Nanobody substitutions against a DUF1491 domain-containing protein

The target is a DUF1491 domain-containing protein from Alphaproteobacteria.

Target sequence: MFGIATSIIVQRLTQMVNNQAGYAVVVHRGDPTGGILLVLLEHPCGINLFQPERHLETNTIEWRLAKENMPEAEARQWVEHYTSFDADAWVISLEGKGSDDAMALLQDLVA

Starting nanobody, numbered sequentially along the chain: QVQLQESGGGLVQPGGSLRLSCAASGTDFRLLAMGWYRQAPGKERELVASITASGRTKYAESVEGRFTISRDNVKNTLYLQMNSLKPEDTAMYYCRDILWDSWGQGTQVTVSS

Every structure and every effect of a substitution below is inferred by computation, not measured.

1. Would dropping L31D from the panel mean missing a better binder? Prediction: No, it binds about the same. In the binder's CDR1, Leu31 packs against target Met1, Pro52 and Glu53. Aspartate keeps only Met1 but forms a salt bridge with target Arg54, which may offset the lost packing. The starting design remains the current lead.

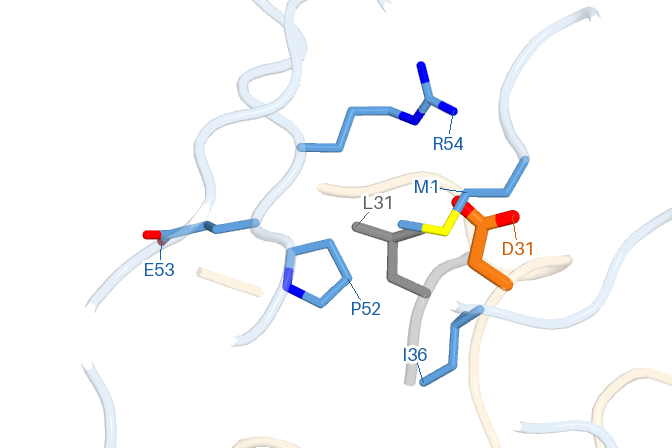
L31D near target Met1, Pro52, Glu53 and Arg54, with the old side chain gray, the new one orange and target residues blue. The close-ups each come from a single predicted structure, whose polar contacts are dashed; the description keeps to bonds found in a majority of the models.

2. Does the D28N variant gain or lose affinity for the target? Prediction: It loses affinity. Asp28 in CDR1 forms a salt bridge with target Arg54. Neutral asparagine still touches that residue and hydrogen-bonds to its backbone, but the charge pairing is gone, a likely cause of the decline. Binder Leu99 also loses its backbone hydrogen bond to target Gln51. Asp28 stays.

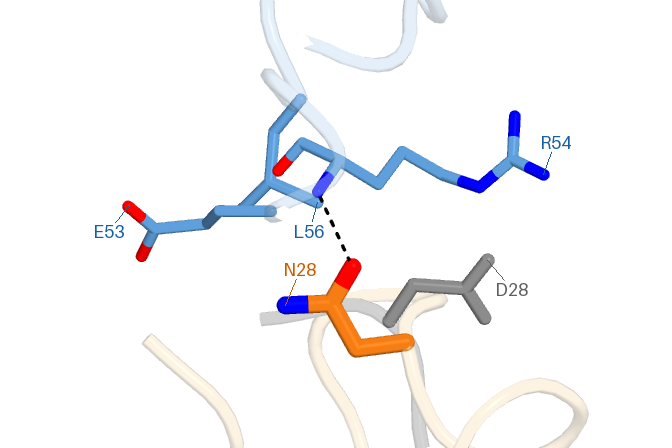
D28N beside target Glu53, Arg54 and Leu56.

3. How would L31F change the interaction with the target? Prediction: It would strengthen it. Phenylalanine keeps leucine's contacts with target Met1, Pro52 and Glu53, and also reaches Phe2, Ile36, Arg54 and Ile61. The broad ring seems to cover this partly hydrophobic patch more fully than leucine can. The L31F variant becomes the current lead.

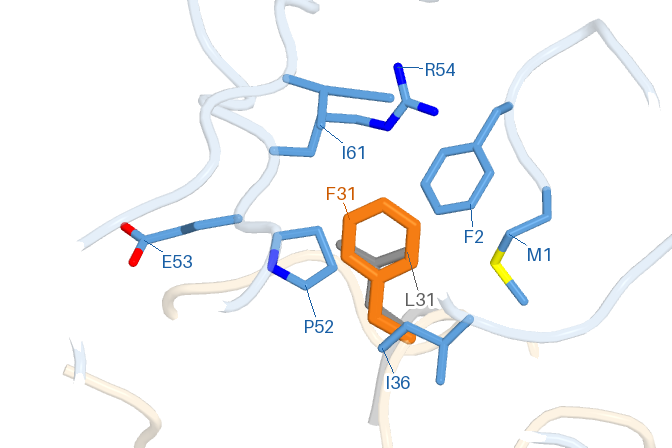
L31F among target Met1, Phe2, Ile36, Pro52, Glu53, Arg54 and Ile61.

4. Say whether F31V raises binding. Prediction: It doesn't; it lowers it sharply. Of the whole target patch that the ring covers, valine touches only Met1. It is hydrophobic but probably too short to reach the rest, and unlike aspartate it offers no salt bridge in exchange. The current lead keeps Phe31.

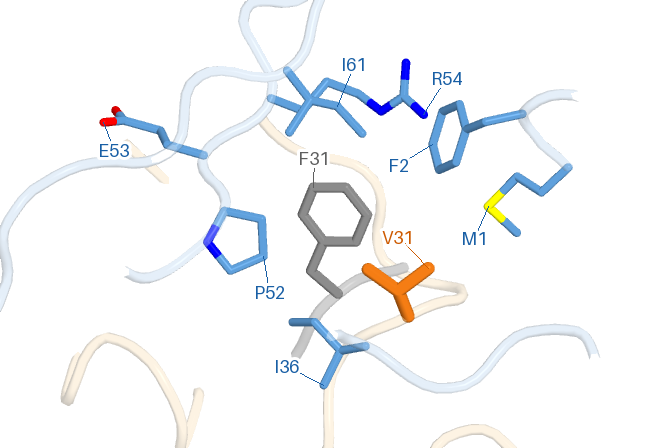
F31V with target Met1, Phe2, Ile36, Pro52, Glu53, Arg54 and Ile61.

5. Should R56D go into affinity maturation? Prediction: No; it seems to undermine binding. Arg56 in CDR2 forms a salt bridge with target Asp88, and aspartate turns that pairing into two neighboring negative charges, which likely repel. Binder Phe31 also loses touch with target Phe2, Ile36 and Pro52. Arg56 is retained.

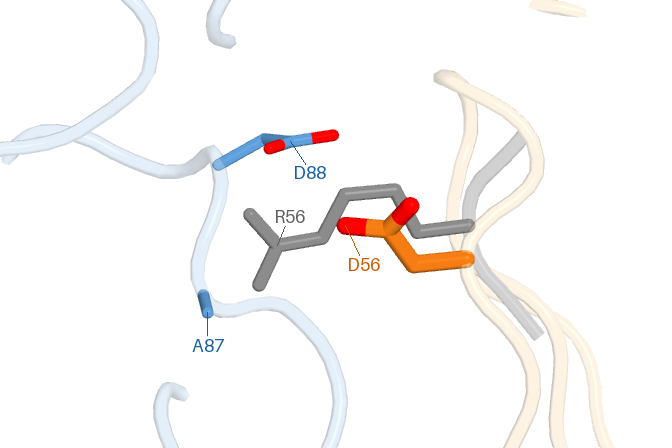
R56D next to target Ala87 and Asp88.

6. Would leaving out K58V mean passing over a better binder? Prediction: No, leave it out; binding declines. Lys58 in CDR2 hydrogen-bonds to the backbone of target Ser84. Valine has neither the length nor a side-chain donor for this, and makes no lasting contact. New hydrogen bonds from binder Gln1 and Thr27 apparently fail to compensate, and Lys58 stays.

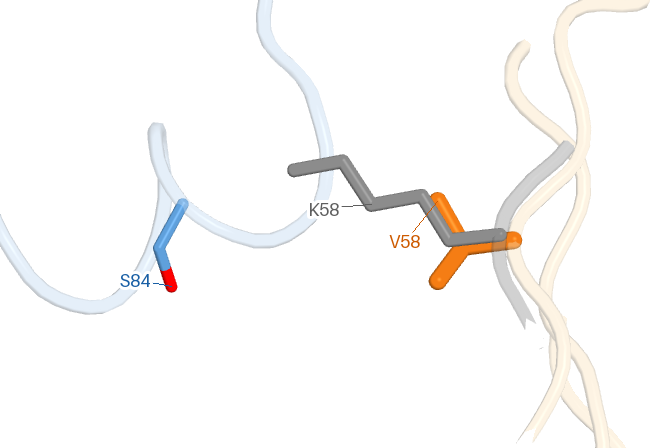
K58V near target Ser84.

7. Tell me whether the A33S variant gains or loses affinity. Prediction: It loses a great deal. Ala33 in CDR1 rests against target Asp86, and with serine the complex cannot be modelled reliably. An added hydroxyl might be hard to accommodate in a snug spot, but there are no dependable contacts to confirm this. The current lead is unchanged.

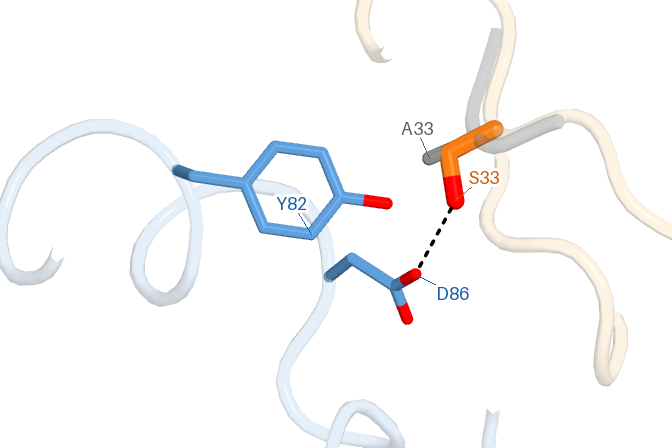
A33S beside target Tyr82 and Asp86.

8. What would T52S do to the interaction? Prediction: It would strengthen it. Thr52 in CDR2 packs against target Asp86, and serine does the same, so the contacts do not explain the gain. Removing a methyl group while keeping the hydroxyl may let the loop sit more comfortably. The current lead is now L31F+T52S.

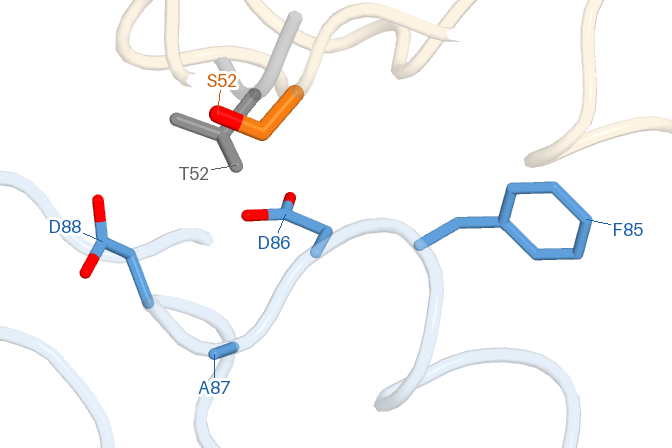
T52S alongside target Phe85, Asp86, Ala87 and Asp88.

9. Does S50F raise binding? Prediction: It doesn't; it lowers it greatly. Ser50 in CDR2 already touches target Phe85. Phenylalanine touches it too, but gains no further partner, and binder Ser52 loses its contact with target Asp86. The ring probably takes up room that CDR2 needs for a close approach, so Ser50 stays.

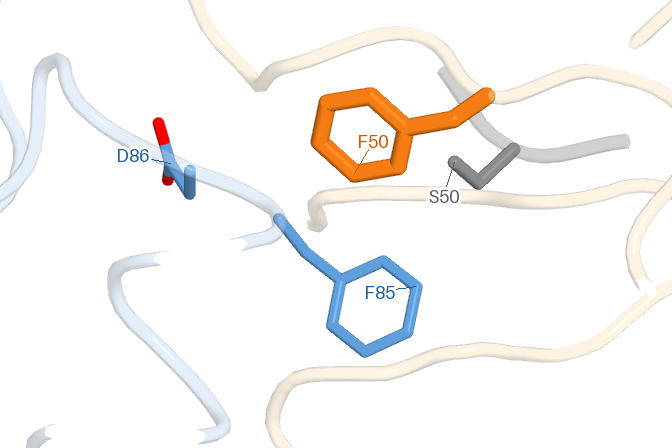
S50F near target Phe85 and Asp86.

10. Does A53W belong in affinity maturation? Prediction: No; it seems to undermine binding severely. Ala53 in CDR2 only grazes target Asp86, and tryptophan leaves the nanobody without a credible placement on the target. A lightly engaged residue need not have free space around it, and the indole may simply be too large. The substitution is set aside.

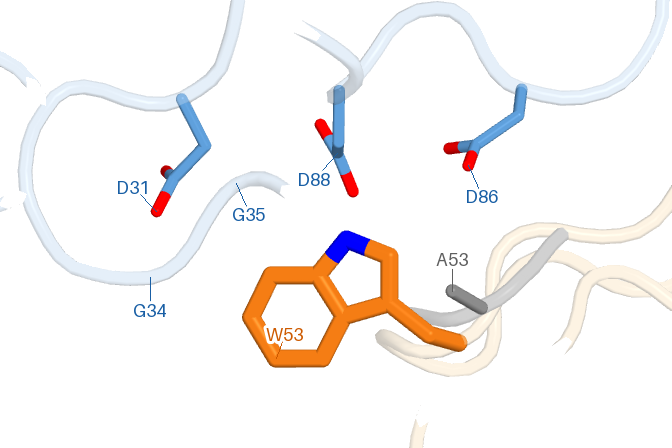
A53W with target Asp31, Gly34, Gly35, Asp86 and Asp88.

11. If L99I were cut from the panel, would a better binder be lost? Prediction: No, cut it; binding falls steeply. Leu99 in CDR3 packs against target Ile36, Gln51 and Tyr82, with a backbone hydrogen bond to Gln51. Isoleucine trades Ile36 for Trp78, and its backbone bonds to target Lys67 instead. Binder Trp100 also comes off Gln51. The altered side-chain shape seems to shift the loop, and Leu99 is kept.

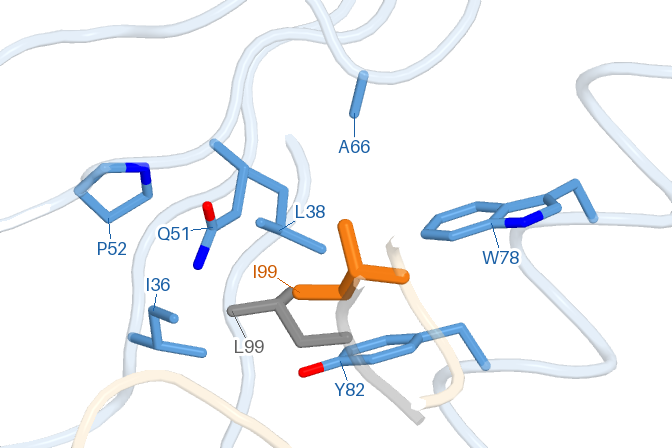
L99I among target Ile36, Leu38, Gln51, Pro52, Ala66, Trp78 and Tyr82.

12. Does the L99F variant gain or lose affinity? Prediction: It loses heavily. The ring keeps target Gln51 and Tyr82 and adds Leu38, Leu49, Ala66 and Trp78. Like isoleucine, however, it gives up Ile36 and the backbone hydrogen bond to Gln51. This shared loss suggests that leucine's particular fit matters more than wider hydrophobic contact. Leu99 again stays.

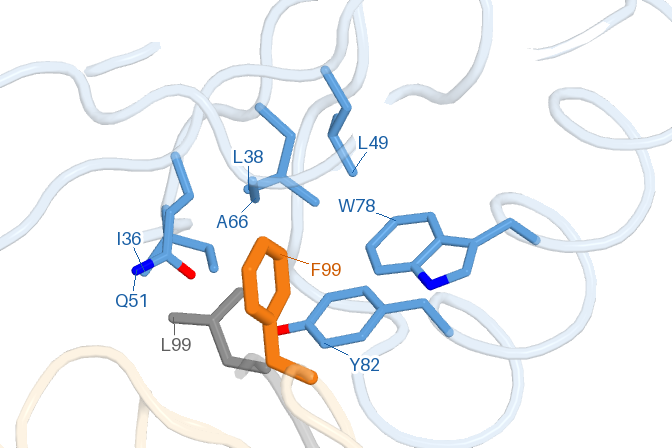
L99F among target Ile36, Leu38, Leu49, Gln51, Ala66, Trp78 and Tyr82.

13. How would R30L affect the interaction? Prediction: It likely wouldn't change it. Arg30 in CDR1 lies near the similarly charged target Arg54. Leucine removes that pairing and packs against target Met1 and Arg54, yet brings no clear benefit. The repulsion may be mild to begin with, perhaps screened by solvent. The current lead keeps Arg30.

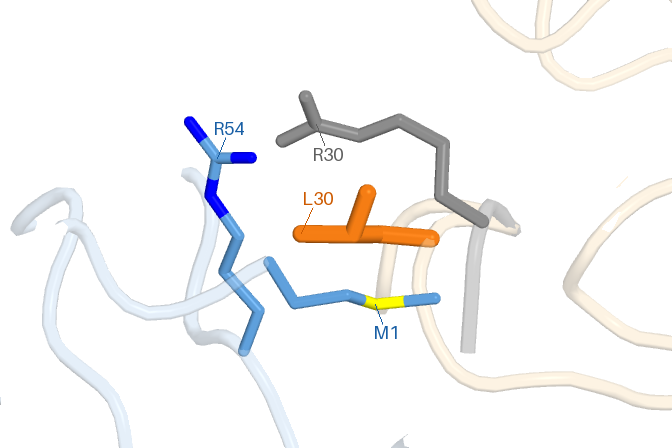
R30L beside target Met1 and Arg54.

14. Say whether A33M improves binding. Prediction: It doesn't; binding drops sharply. In the current lead, Ala33 lightly brushes target Tyr82, Phe85 and Asp86. Methionine could in principle pack against the aromatic rings, but no trustworthy complex emerges. Since polar serine fares similarly, this position may have little room for anything beyond a methyl group. Ala33 remains.

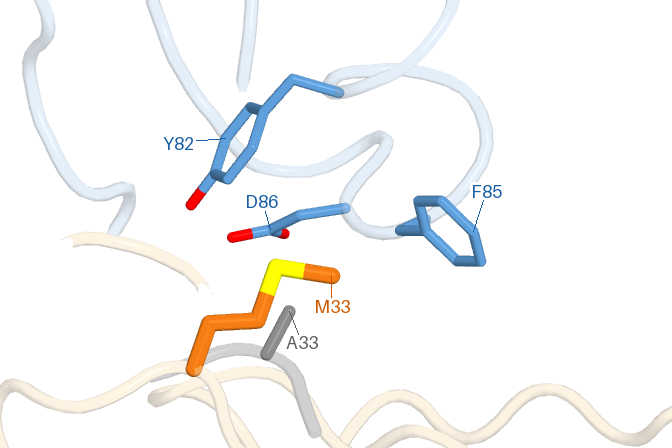
A33M near target Tyr82, Phe85 and Asp86.

15. Should I98P be taken into affinity maturation? Prediction: No; it seems to weaken binding. Ile98 in CDR3 packs against target Tyr82 and Phe85, as does proline. Binder Ala33 and Tyr37 gain contact with Phe85, but framework Leu47 loses it, while Ser52 and Trp100 part from target Asp86 and Ala66, respectively. Proline's constrained backbone may reseat the nanobody less favorably. Ile98 is retained.

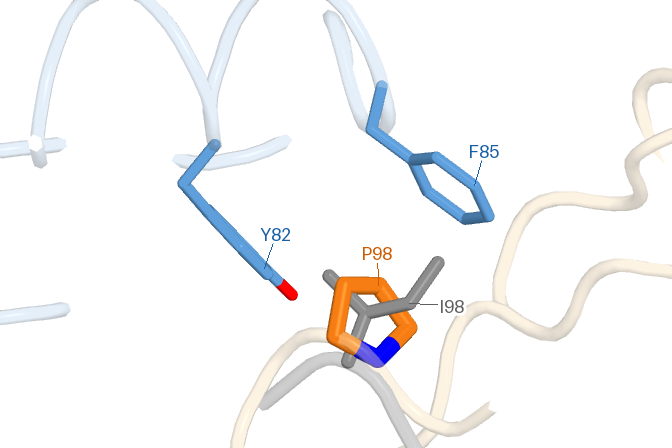
I98P against target Tyr82 and Phe85.

16. Would discarding S52R mean missing a better binder? Prediction: No, discard it; binding declines steeply. Arginine keeps serine's contact with target Asp86, adds Ala87 and forms a salt bridge with Asp88, so the contacts alone do not account for the loss. With serine also ahead of threonine, size seems more important here than complementary charge. Ser52 stays.

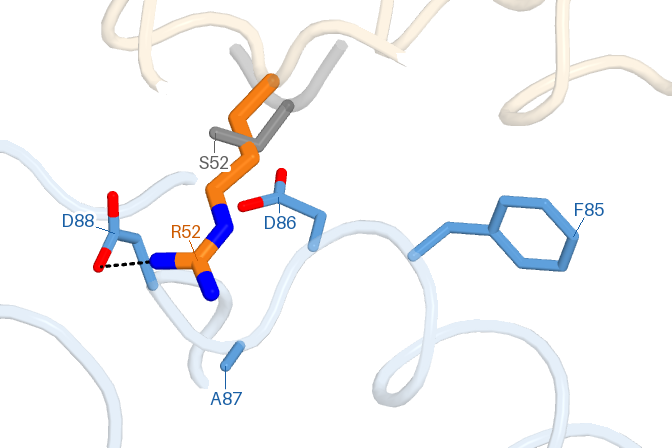
S52R alongside target Phe85, Asp86, Ala87 and Asp88.

17. Tell me whether W100V gains or loses affinity for the target. Prediction: It loses much of it. Trp100 in CDR3 lies against target Gln51 and Ala66, which the small valine hardly reaches. Neighboring Leu99 also loses target Ile36 and its backbone hydrogen bond to Gln51. The indole probably both covers this surface and steadies the loop, and it stays in the current lead.

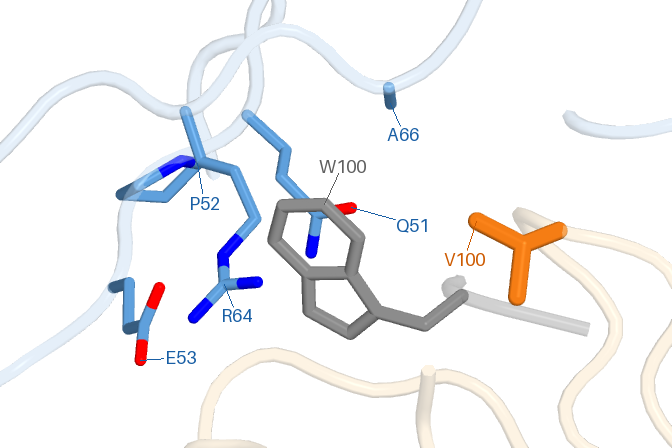
W100V with target Gln51, Pro52, Glu53, Arg64 and Ala66.

18. How would A53P alter the interaction? Prediction: It would strengthen it. Where alanine only skims target Asp86, proline packs against it. Binder Ala33 settles onto target Tyr82, although Phe31 loses target Ile36. The compact ring may fill a small gap and stiffen CDR2 in a suitable shape. The current lead becomes L31F+T52S+A53P.

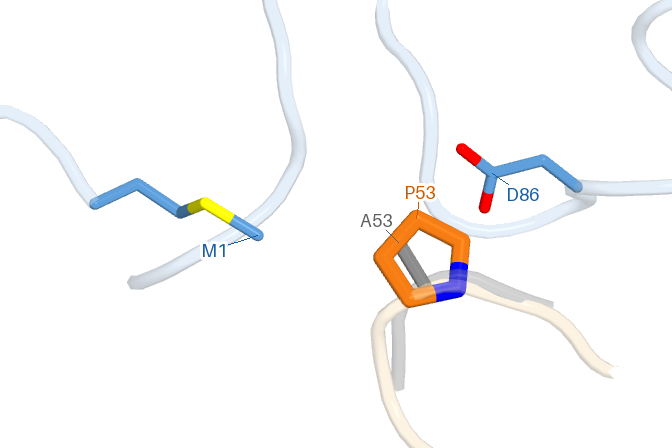
A53P near target Met1 and Asp86.

19. Does P53K raise binding? Prediction: It doesn't; it lowers it drastically. Pro53 sits against target Asp86, and lysine might seem a natural partner for that acid, yet the nanobody can no longer be placed with confidence. Together with the tryptophan result, this suggests a site that suits only compact side chains. Pro53 is kept.

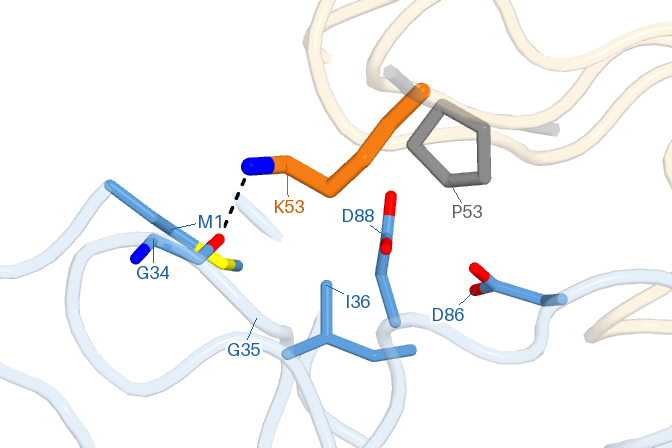
P53K with target Met1, Gly34, Gly35, Ile36, Asp86 and Asp88.

The best design overall is L31F+T52S+A53P, with a confidently modelled interface and much stronger predicted binding than the starting nanobody.

Final sequence: QVQLQESGGGLVQPGGSLRLSCAASGTDFRFLAMGWYRQAPGKERELVASISPSGRTKYAESVEGRFTISRDNVKNTLYLQMNSLKPEDTAMYYCRDILWDSWGQGTQVTVSS

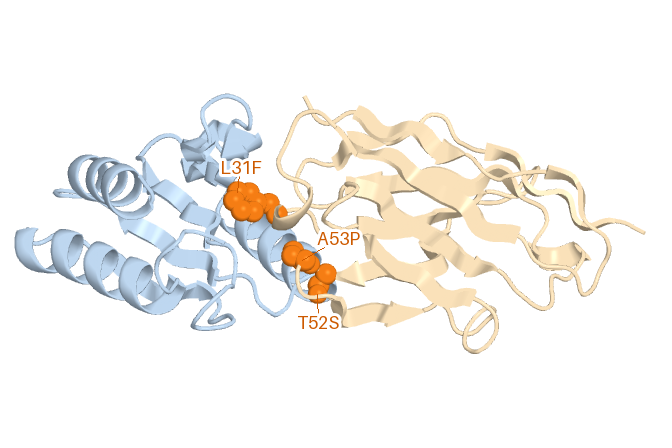
The whole final complex, with the target pale blue, the binder pale orange and the side chains that differ from the start as orange spheres.

Against this target, the predictions favor an aromatic ring at binder position 31, spread over the patch around target Met1, Phe2, Pro52 and Ile61. In CDR3 they favor Ile98 against target Tyr82 and Phe85, Leu99 with its backbone bonded to target Gln51, and a large Trp100 over target Gln51 and Ala66. The preferred polar links join binder Asp28 to target Arg54, binder Arg56 to target Asp88, and binder Lys58 to the backbone of target Ser84. Facing target Tyr82, Phe85 and Asp86, the binder does best with compact residues: Ala33, Ser50, Ser52 and Pro53. Position 30 accepts arginine or leucine about equally.

The predictions argue against bulk at those compact binder positions, even with a complementary charge, and against serine at 33. They also disfavor valine at 31, 58 or 100, proline at 98, isoleucine or phenylalanine at 99, and neutralizing the charge at 28 or reversing it at 56.